The target was a DUF1330 domain-containing protein from Bacteroidota, possibly just one domain of it.

Target sequence: MKKLLLLLIILFGCSTQSSKNKVGMQFLLDVKYQQKYENAYQEYRENIAPILNGAEMYIAKIDGNGVQGANYINLVTAKNEEHLNSVLEEVLKSKYHSEYHLKIGKEKGDVIVISTVRFEFK

Starting nanobody, numbered sequentially along its chain: QVQLQESGGGLVQAGGSLRLSCAASGQTGIPDYMGWFRQAPGKEREFVALISVFYGNTYYADSVQGRFTISRDNAETTVYLQMNSLKPEDTAVYYCAAGRGPDPRRPEEYDYWGQGTQVTVSS

Predicted starting complex, target first:
Amino acid sequence: MKKLLLLLIILFGCSTQSSKNKVGMQFLLDVKYQQKYENAYQEYRENIAPILNGAEMYIAKIDGNGVQGANYINLVTAKNEEHLNSVLEEVLKSKYHSEYHLKIGKEKGDVIVISTVRFEFK
Amino acid sequence: QVQLQESGGGLVQAGGSLRLSCAASGQTGIPDYMGWFRQAPGKEREFVALISVFYGNTYYADSVQGRFTISRDNAETTVYLQMNSLKPEDTAVYYCAAGRGPDPRRPEEYDYWGQGTQVTVSS
């Protein structure tokens, strides 16, 4: 009885092939008005915090010259791809994402995305 | 699986305008970008425009820069291509695509494609 139950637990746990590797998405940004961007991002990050559902989102200022003139990184990490996609969908649907884009002057070209890369931690 | 459906193609005189639409439906994760490609008879499929989903950045082929505008609606389920100042050389089948690859100007980087809509520009 105990050995059969233990075998079922092992088989059930071993059948999951979903990656346990963290995943992320990186945006390299060319930001024209750095303080304006950072202030808007802080408000945005606070507003979306309840919908991140354990995902992490950060910005970092690049020290020196970045690739192709980028001066900021926006990084999002999640426990797996499904988690990342779910969080991104919820953020995109929120009014906070469109408010953030307006405040940073995205349509005016005040923030330009140099690159967008998905990655997996190994 | 994502289904992409283009609409808005047709016949237009040179100098005219058309607006193409691409509706996405079905089982989907969020794409990283959506784009428009076109294929004229006897030519390879070529990049026209793309929009990144999260930040909304737009990119255009040199041949359409300043004449075409890609956009997404507020519901973020439909992508548009506004085509102004159309020329006979813009005549092609226009395809909508969605993808996640590292080089979004290349058609090989797109996982999902619509069936295409014909645009014909008469001189």

Every structure and outcome here is a computer prediction, and none was measured at the bench.

We began with I30F/G56N, in the nanobody's CDR1 and CDR2. The starting design had no reliable placement on the target, so neither old residue had known partners. Predicted binding stayed about the same. The variant could not be placed with confidence either, and the start remained the baseline.

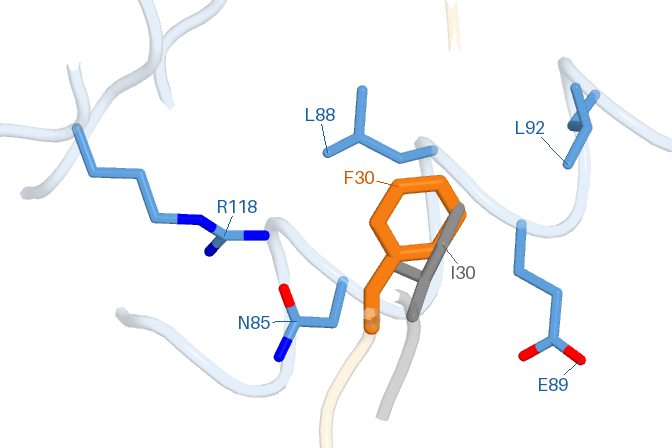
Binder change I30F near target N85, L88, E89, L92 and R118, with the old side chain gray, the new one orange and target residues blue. Dashes in these pictures mark polar contacts in a single prediction; a bond that most other predictions lack is treated as absent in the text.

The second step was T28G/N57D, in the same two loops, again with no trustworthy contacts for the old residues. This design was predicted to bind more tightly and became the baseline. Now there was a pose to read. Binder D57 formed a salt bridge with target K106, and both packed against target V113 and hydrogen-bonded to its backbone, while binder G28 touched nothing consistently. A negative charge facing a lysine plausibly helped anchor the loop, although the two changes were not separated.

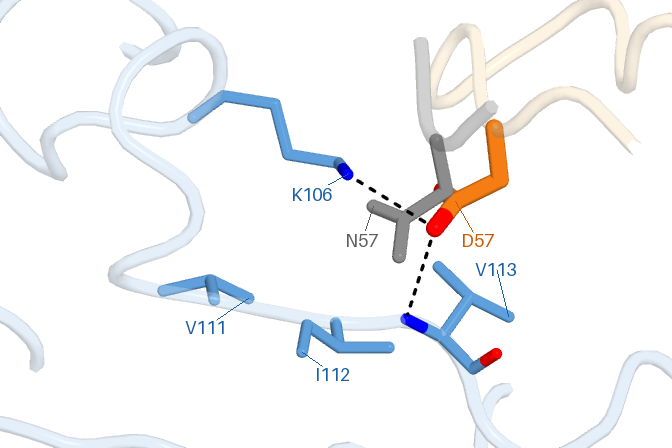
Binder change N57D with target K106, V111, I112 and V113.

Next came P31L, at a CDR1 proline with no lasting target contact. Predicted binding was essentially unchanged, so the baseline stood. The leucine found no partner either. Target L92 lost its contact with binder I30 and gained one with the binder's framework residue N74, apparently an even trade.

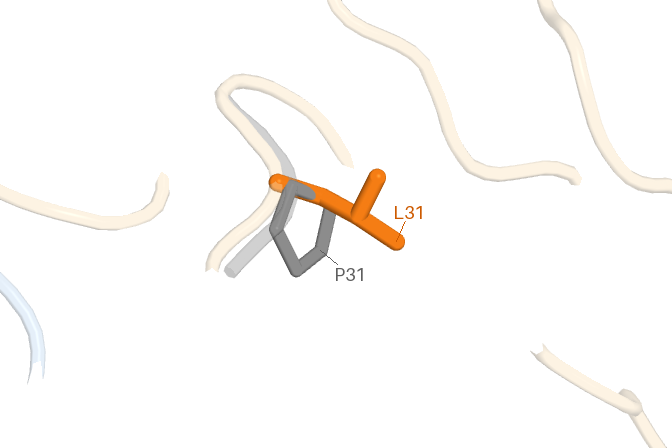
Binder change P31L, with no target residue close enough to draw.

F54L/Y55A altered two aromatic residues in CDR2. Binder F54 lay against target F27, L88, V91, L92 and H97, its backbone hydrogen-bonding to H97 and H101. Binder Y55 packed against target F27, L29, Y100, K106 and V113, and hydrogen-bonded to target N74 and Y100. The variant was predicted to bind more weakly. The leucine lost target V91 and H101, and the alanine kept only F27 and V113. Smaller side chains probably left this largely hydrophobic surface underfilled, despite a new hydrogen bond from binder Y33 to target T116.

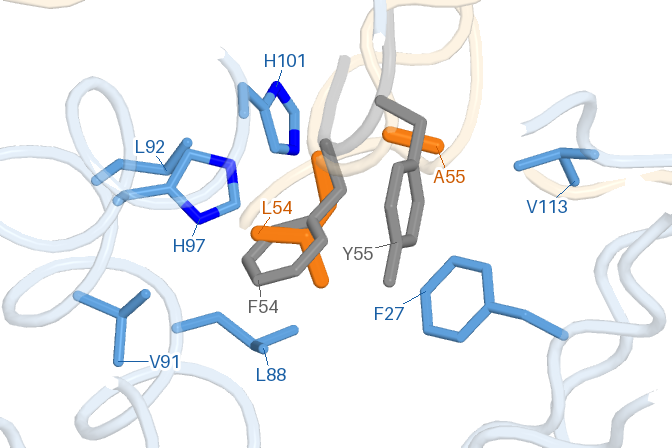
Binder changes F54L/Y55A with target F27, L88, V91, L92, H97, H101 and V113.

Then we had D32L/R100K. Binder D32, in CDR1, touched target M25 and formed a salt bridge with target R118. Binder R100, in CDR3, paired with target E81 while resting against the like-charged R118. Weaker binding was predicted, and the pose became uncertain. Lysine preserves a charge and leucine removes one, so I would suspect position 32, though either could have contributed.

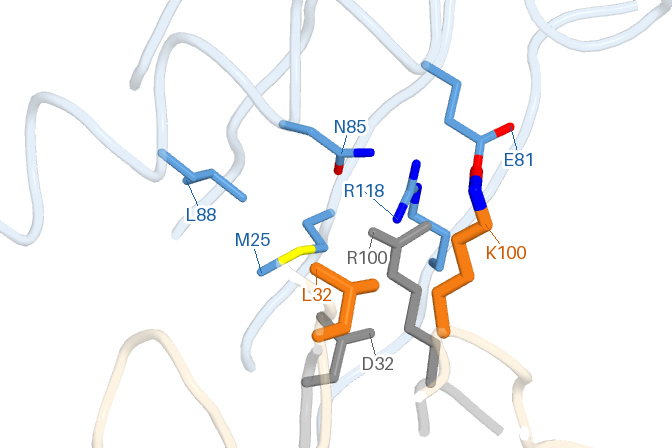
Binder changes D32L/R100K with target M25, E81, N85, L88 and R118.

D32Y/D57T replaced the binder aspartates that paired with target R118 and K106, respectively. This variant was predicted to bind far more weakly, with no dependable pose. Neither tyrosine nor threonine carries a negative charge, so the likely cost was losing two salt bridges at once.

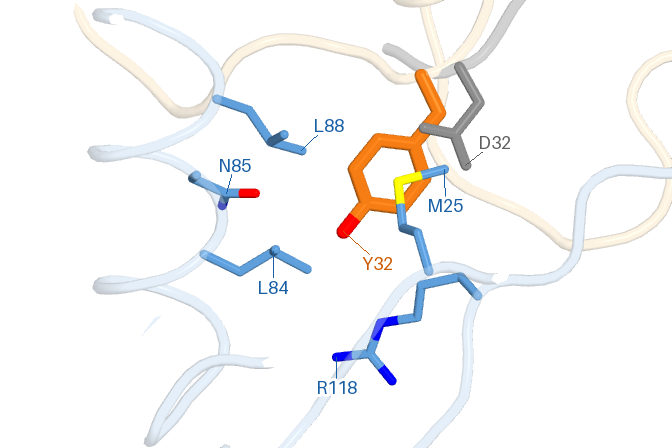
Binder change D32Y with target M25, L84, N85, L88 and R118.

With Y55F/D57M, both changes fell in CDR2, where binder Y55 hydrogen-bonded to target N74 and Y100, and binder D57 engaged target K106 and V113. Predicted binding was much weaker, and the nanobody could no longer be placed confidently. The ring remained, but the hydroxyl and the carboxylate were gone, suggesting that hydrophobic bulk alone was not enough here.

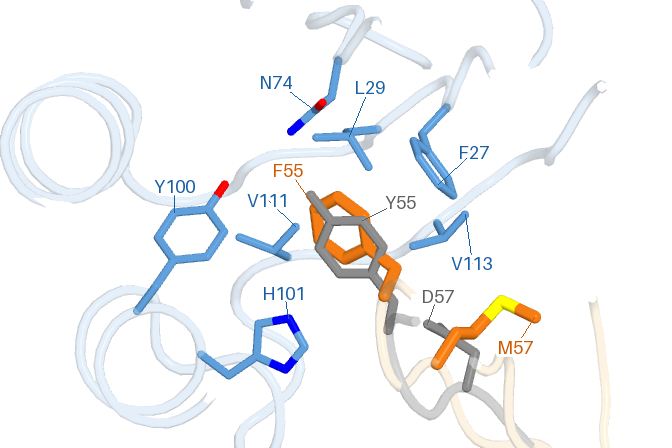
Binder changes Y55F/D57M with target F27, L29, N74, Y100, H101, V111 and V113.

The eighth step was I30F by itself. Binder I30 rested on L88, E89 and L92 of a target helix, with a backbone hydrogen bond to target R118. The design was predicted to bind more tightly, and it became the baseline. Phenylalanine kept those contacts and added target N85, while binder N74 picked up target L92. The broader ring probably covered more of the helix face. Notice that this same change had brought no gain in the first step, when it came with G56N and the design lacked a settled pose.

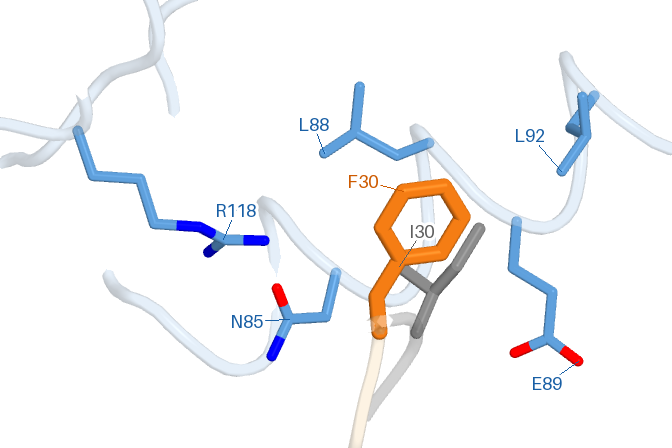
Binder change I30F with target N85, L88, E89, L92 and R118.

D32V then acted alone on the binder aspartate that paired with target R118. The prediction was for weaker binding. Valine touched target T116 instead and lost the arginine entirely, which suggested that a little nonpolar packing could not replace the salt bridge.

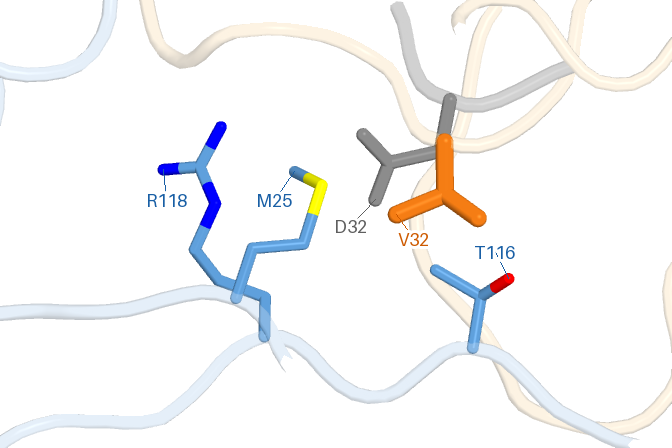
Binder change D32V with target M25, T116 and R118.

P31L/S52E changed a CDR1 and a CDR2 residue, neither in regular contact with the target. Together they were predicted to make the nanobody bind more tightly, and both entered the baseline. Binder L31 still touched nothing steadily, and E52 only grazed target F27, V113 and T116. P31L had been neutral on an earlier baseline, which hints at a role for the glutamate, but these faint contacts do not explain the gain.

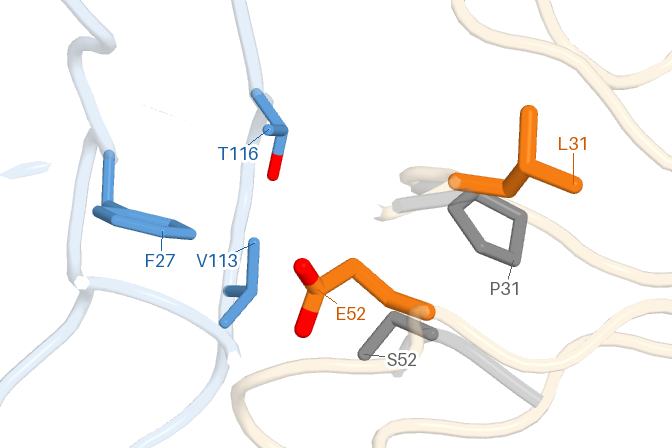
Binder changes P31L/S52E with target F27, V113 and T116.

Next was V53L/F54E in CDR2. Binder V53 just brushed target L92, while F54 sat against target F27, L88, V91 and H97. The pair was predicted to bind far more weakly, and no credible pose remained. Burying a carboxylate among hydrophobic residues is costly and seems the likeliest cause, although the larger residue at 53 may have added to it.

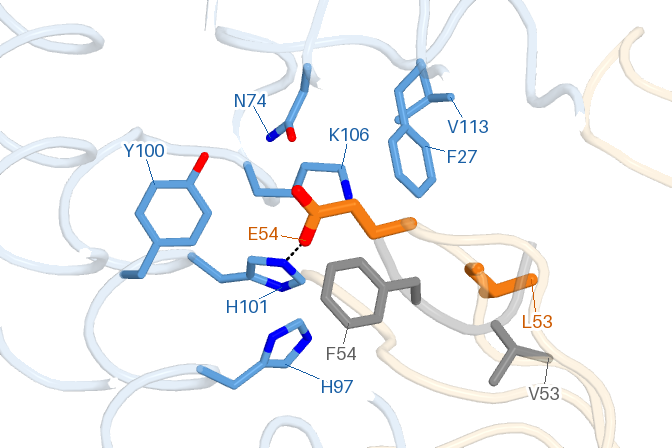
Binder changes V53L/F54E with target F27, N74, H97, Y100, H101, K106 and V113.

G29L/E52P involved two light contacts, binder G29 with target N85, and binder E52 with target F27, V113 and T116. Much weaker binding was predicted, again without a reliable pose. So little contact was at stake that I would look to the backbone: removing a glycine or adding a proline restricts the shapes a loop can take.

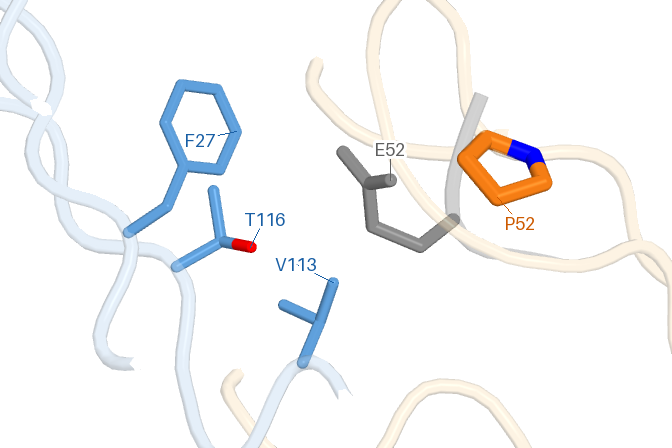
Binder change E52P with target F27, V113 and T116.

In F30S/Y59V, the old binder residues were F30, spanning the target helix from N85 to L92, and Y59, a CDR2 residue hydrogen-bonded to the backbone of target V113. This design was predicted to bind more weakly. Serine only skimmed target N85 and R118, and valine made no lasting contact. Both losses probably mattered, and a new backbone hydrogen bond from binder F54 to target H101 did not make up for them.

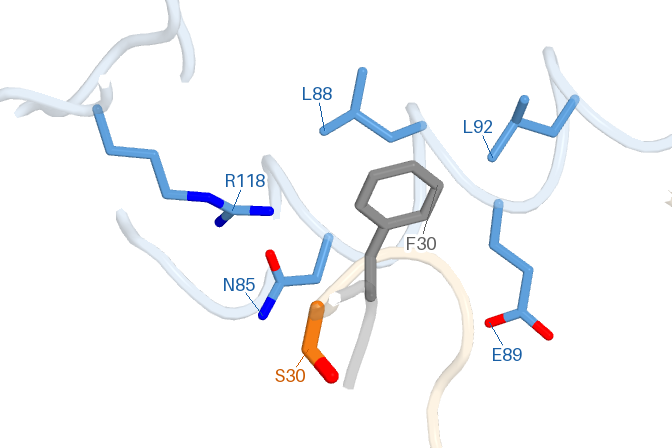
Binder change F30S with target N85, L88, E89, L92 and R118.

D32E lengthened the binder's partner for target R118 by one carbon. Predicted binding weakened. Yet the salt bridge survived, and the glutamate also reached target M25 and T116. Nearby, binder F30 gained target M25 but lost E89. Perhaps the longer side chain nudged CDR1 out of position, which would mean that this site cared about reach as well as charge.

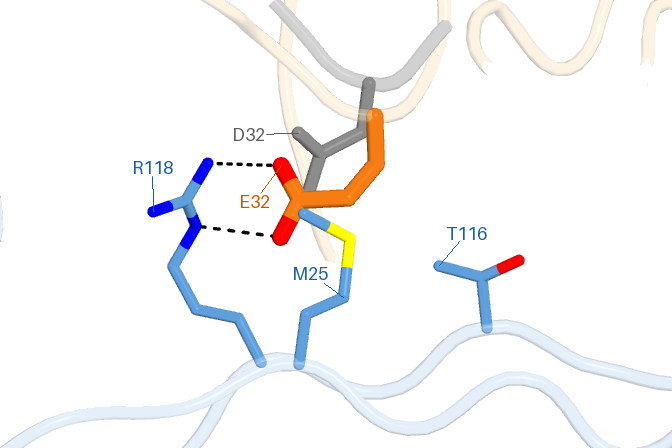
Binder change D32E with target M25, T116 and R118.

F30I/L31S returned isoleucine to the binder position covering target N85, L88, E89 and L92, and changed its neighbor, which had no consistent contact. The result was predicted to bind more weakly. Isoleucine held only target N85 and L92 and lacked the backbone bond to R118, while binder N74 let go of target L92. Serine found no partner. That fitted the eighth step's preference for phenylalanine, though L31S may also have affected the loop.

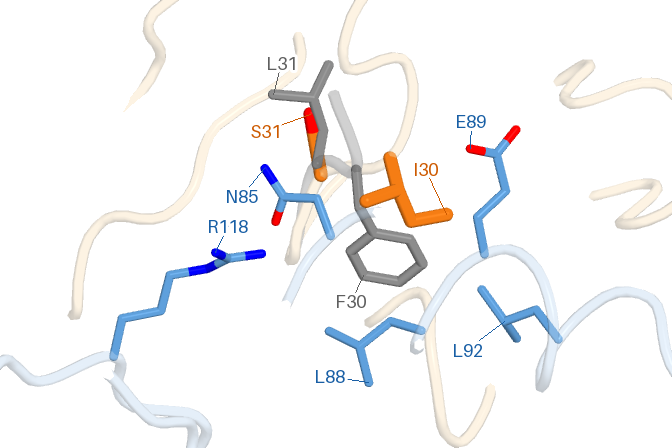
Binder changes F30I/L31S with target N85, L88, E89, L92 and R118.

Then came Y33Q/D57N. Binder Y33, in CDR1, packed on target T116 and hydrogen-bonded to its backbone, while binder D57 engaged target K106 and V113. Here the prediction was weaker binding. Glutamine lost hold of the target. Asparagine packed on target I112 and V113, but traded the K106 salt bridge for a hydrogen bond and lost the bond to the V113 backbone. The bridge between binder R100 and target E81 disappeared too, so several losses probably added up.

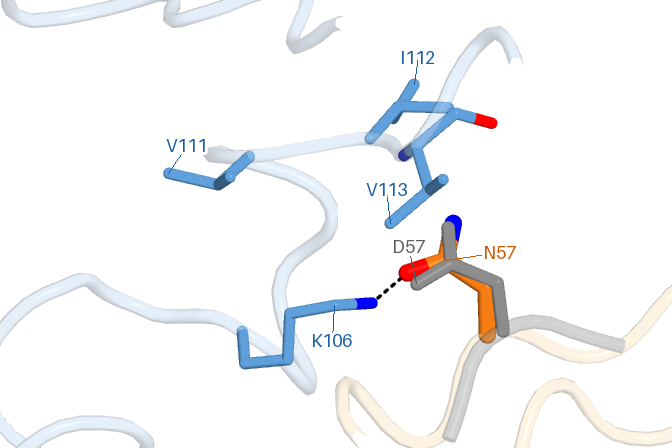
Binder change D57N with target K106, V111, I112 and V113.

F30L/Y55W changed the binder ring on the target helix and the tyrosine bonded to target N74 and Y100. The variant was predicted to bind more weakly than the baseline. Leucine no longer reached target E89 or L92. Tryptophan kept much of the packing and added target I104, but lost Y100 and both hydrogen bonds. A larger ring seemingly could not stand in for a well-placed hydroxyl, though the leucine may share the cost.

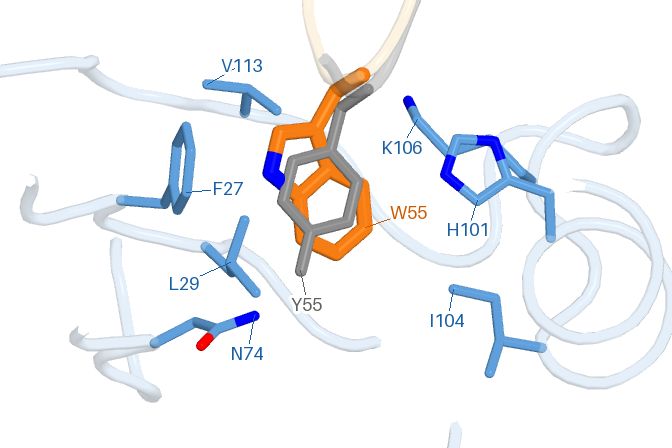
Binder change Y55W with target F27, L29, N74, H101, I104, K106 and V113.

D32N/Y55L took on the binder's partner for target R118, along with the tyrosine nestled among target F27, L29, Y100, K106 and V113. Far weaker binding was predicted, and the pose was no longer trustworthy. Asparagine has aspartate's shape without its charge, and leucine has neither ring nor hydroxyl, so two anchors were probably compromised together.

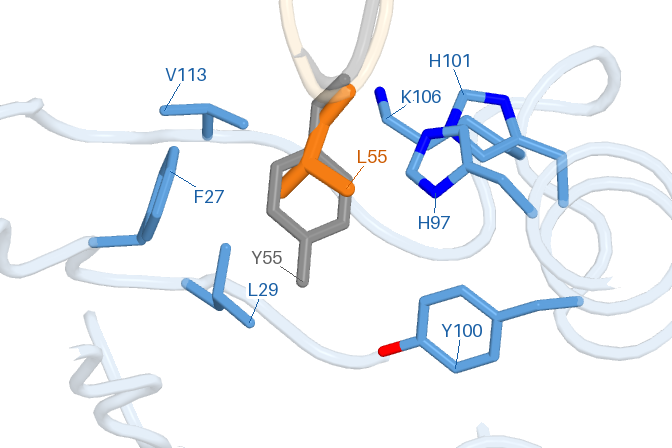
Binder change Y55L with target F27, L29, H97, Y100, H101, K106 and V113.

That left the tenth step's design as the best overall, carrying T28G/I30F/P31L/S52E/N57D. It was predicted to bind far more tightly than the start, with moderate confidence in its interface.

Final sequence: QVQLQESGGGLVQAGGSLRLSCAASGQGGFLDYMGWFRQAPGKEREFVALIEVFYGDTYYADSVQGRFTISRDNAETTVYLQMNSLKPEDTAVYYCAAGRGPDPRRPEEYDYWGQGTQVTVSS

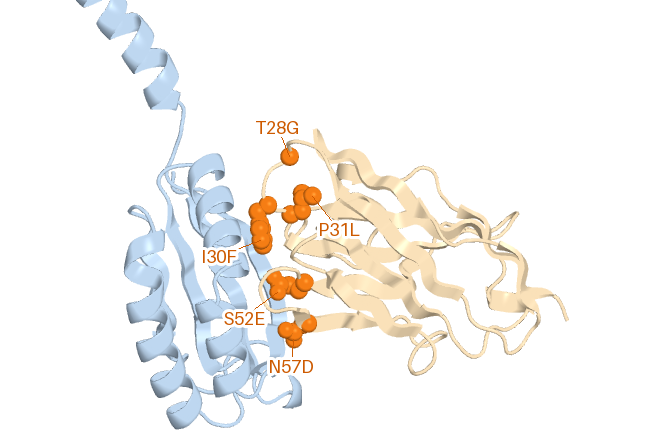
The final complex, with the target pale blue, the binder pale orange and the side chains that differ from the start as orange spheres.

So what did this target want? The predictions favored an interface carried mainly by CDR1 and CDR2, combining aromatic packing with salt bridges. On the binder, that meant phenylalanine at 30 across the target's N85 to L92 helix, phenylalanine at 54 against target F27, L88, V91 and H97, and tyrosine at 55 to pack while hydrogen-bonding to target N74 and Y100. They favored aspartate at binder 32 for target R118 and at binder 57 for target K106. Binder Y33 and Y59 gave support by bonding to the backbone of target T116 and V113, as did binder R100 by pairing with target E81.

The evidence was clearest at binder positions 30 and 32, where single changes were compared, and elsewhere it rested mostly on pairs. With that caution, the predictions argued against shrinking the aromatics, dropping the hydroxyl at 55, putting a charge at 54, neutralizing either aspartate, lengthening the one at 32, or constraining the loops at 29 and 52.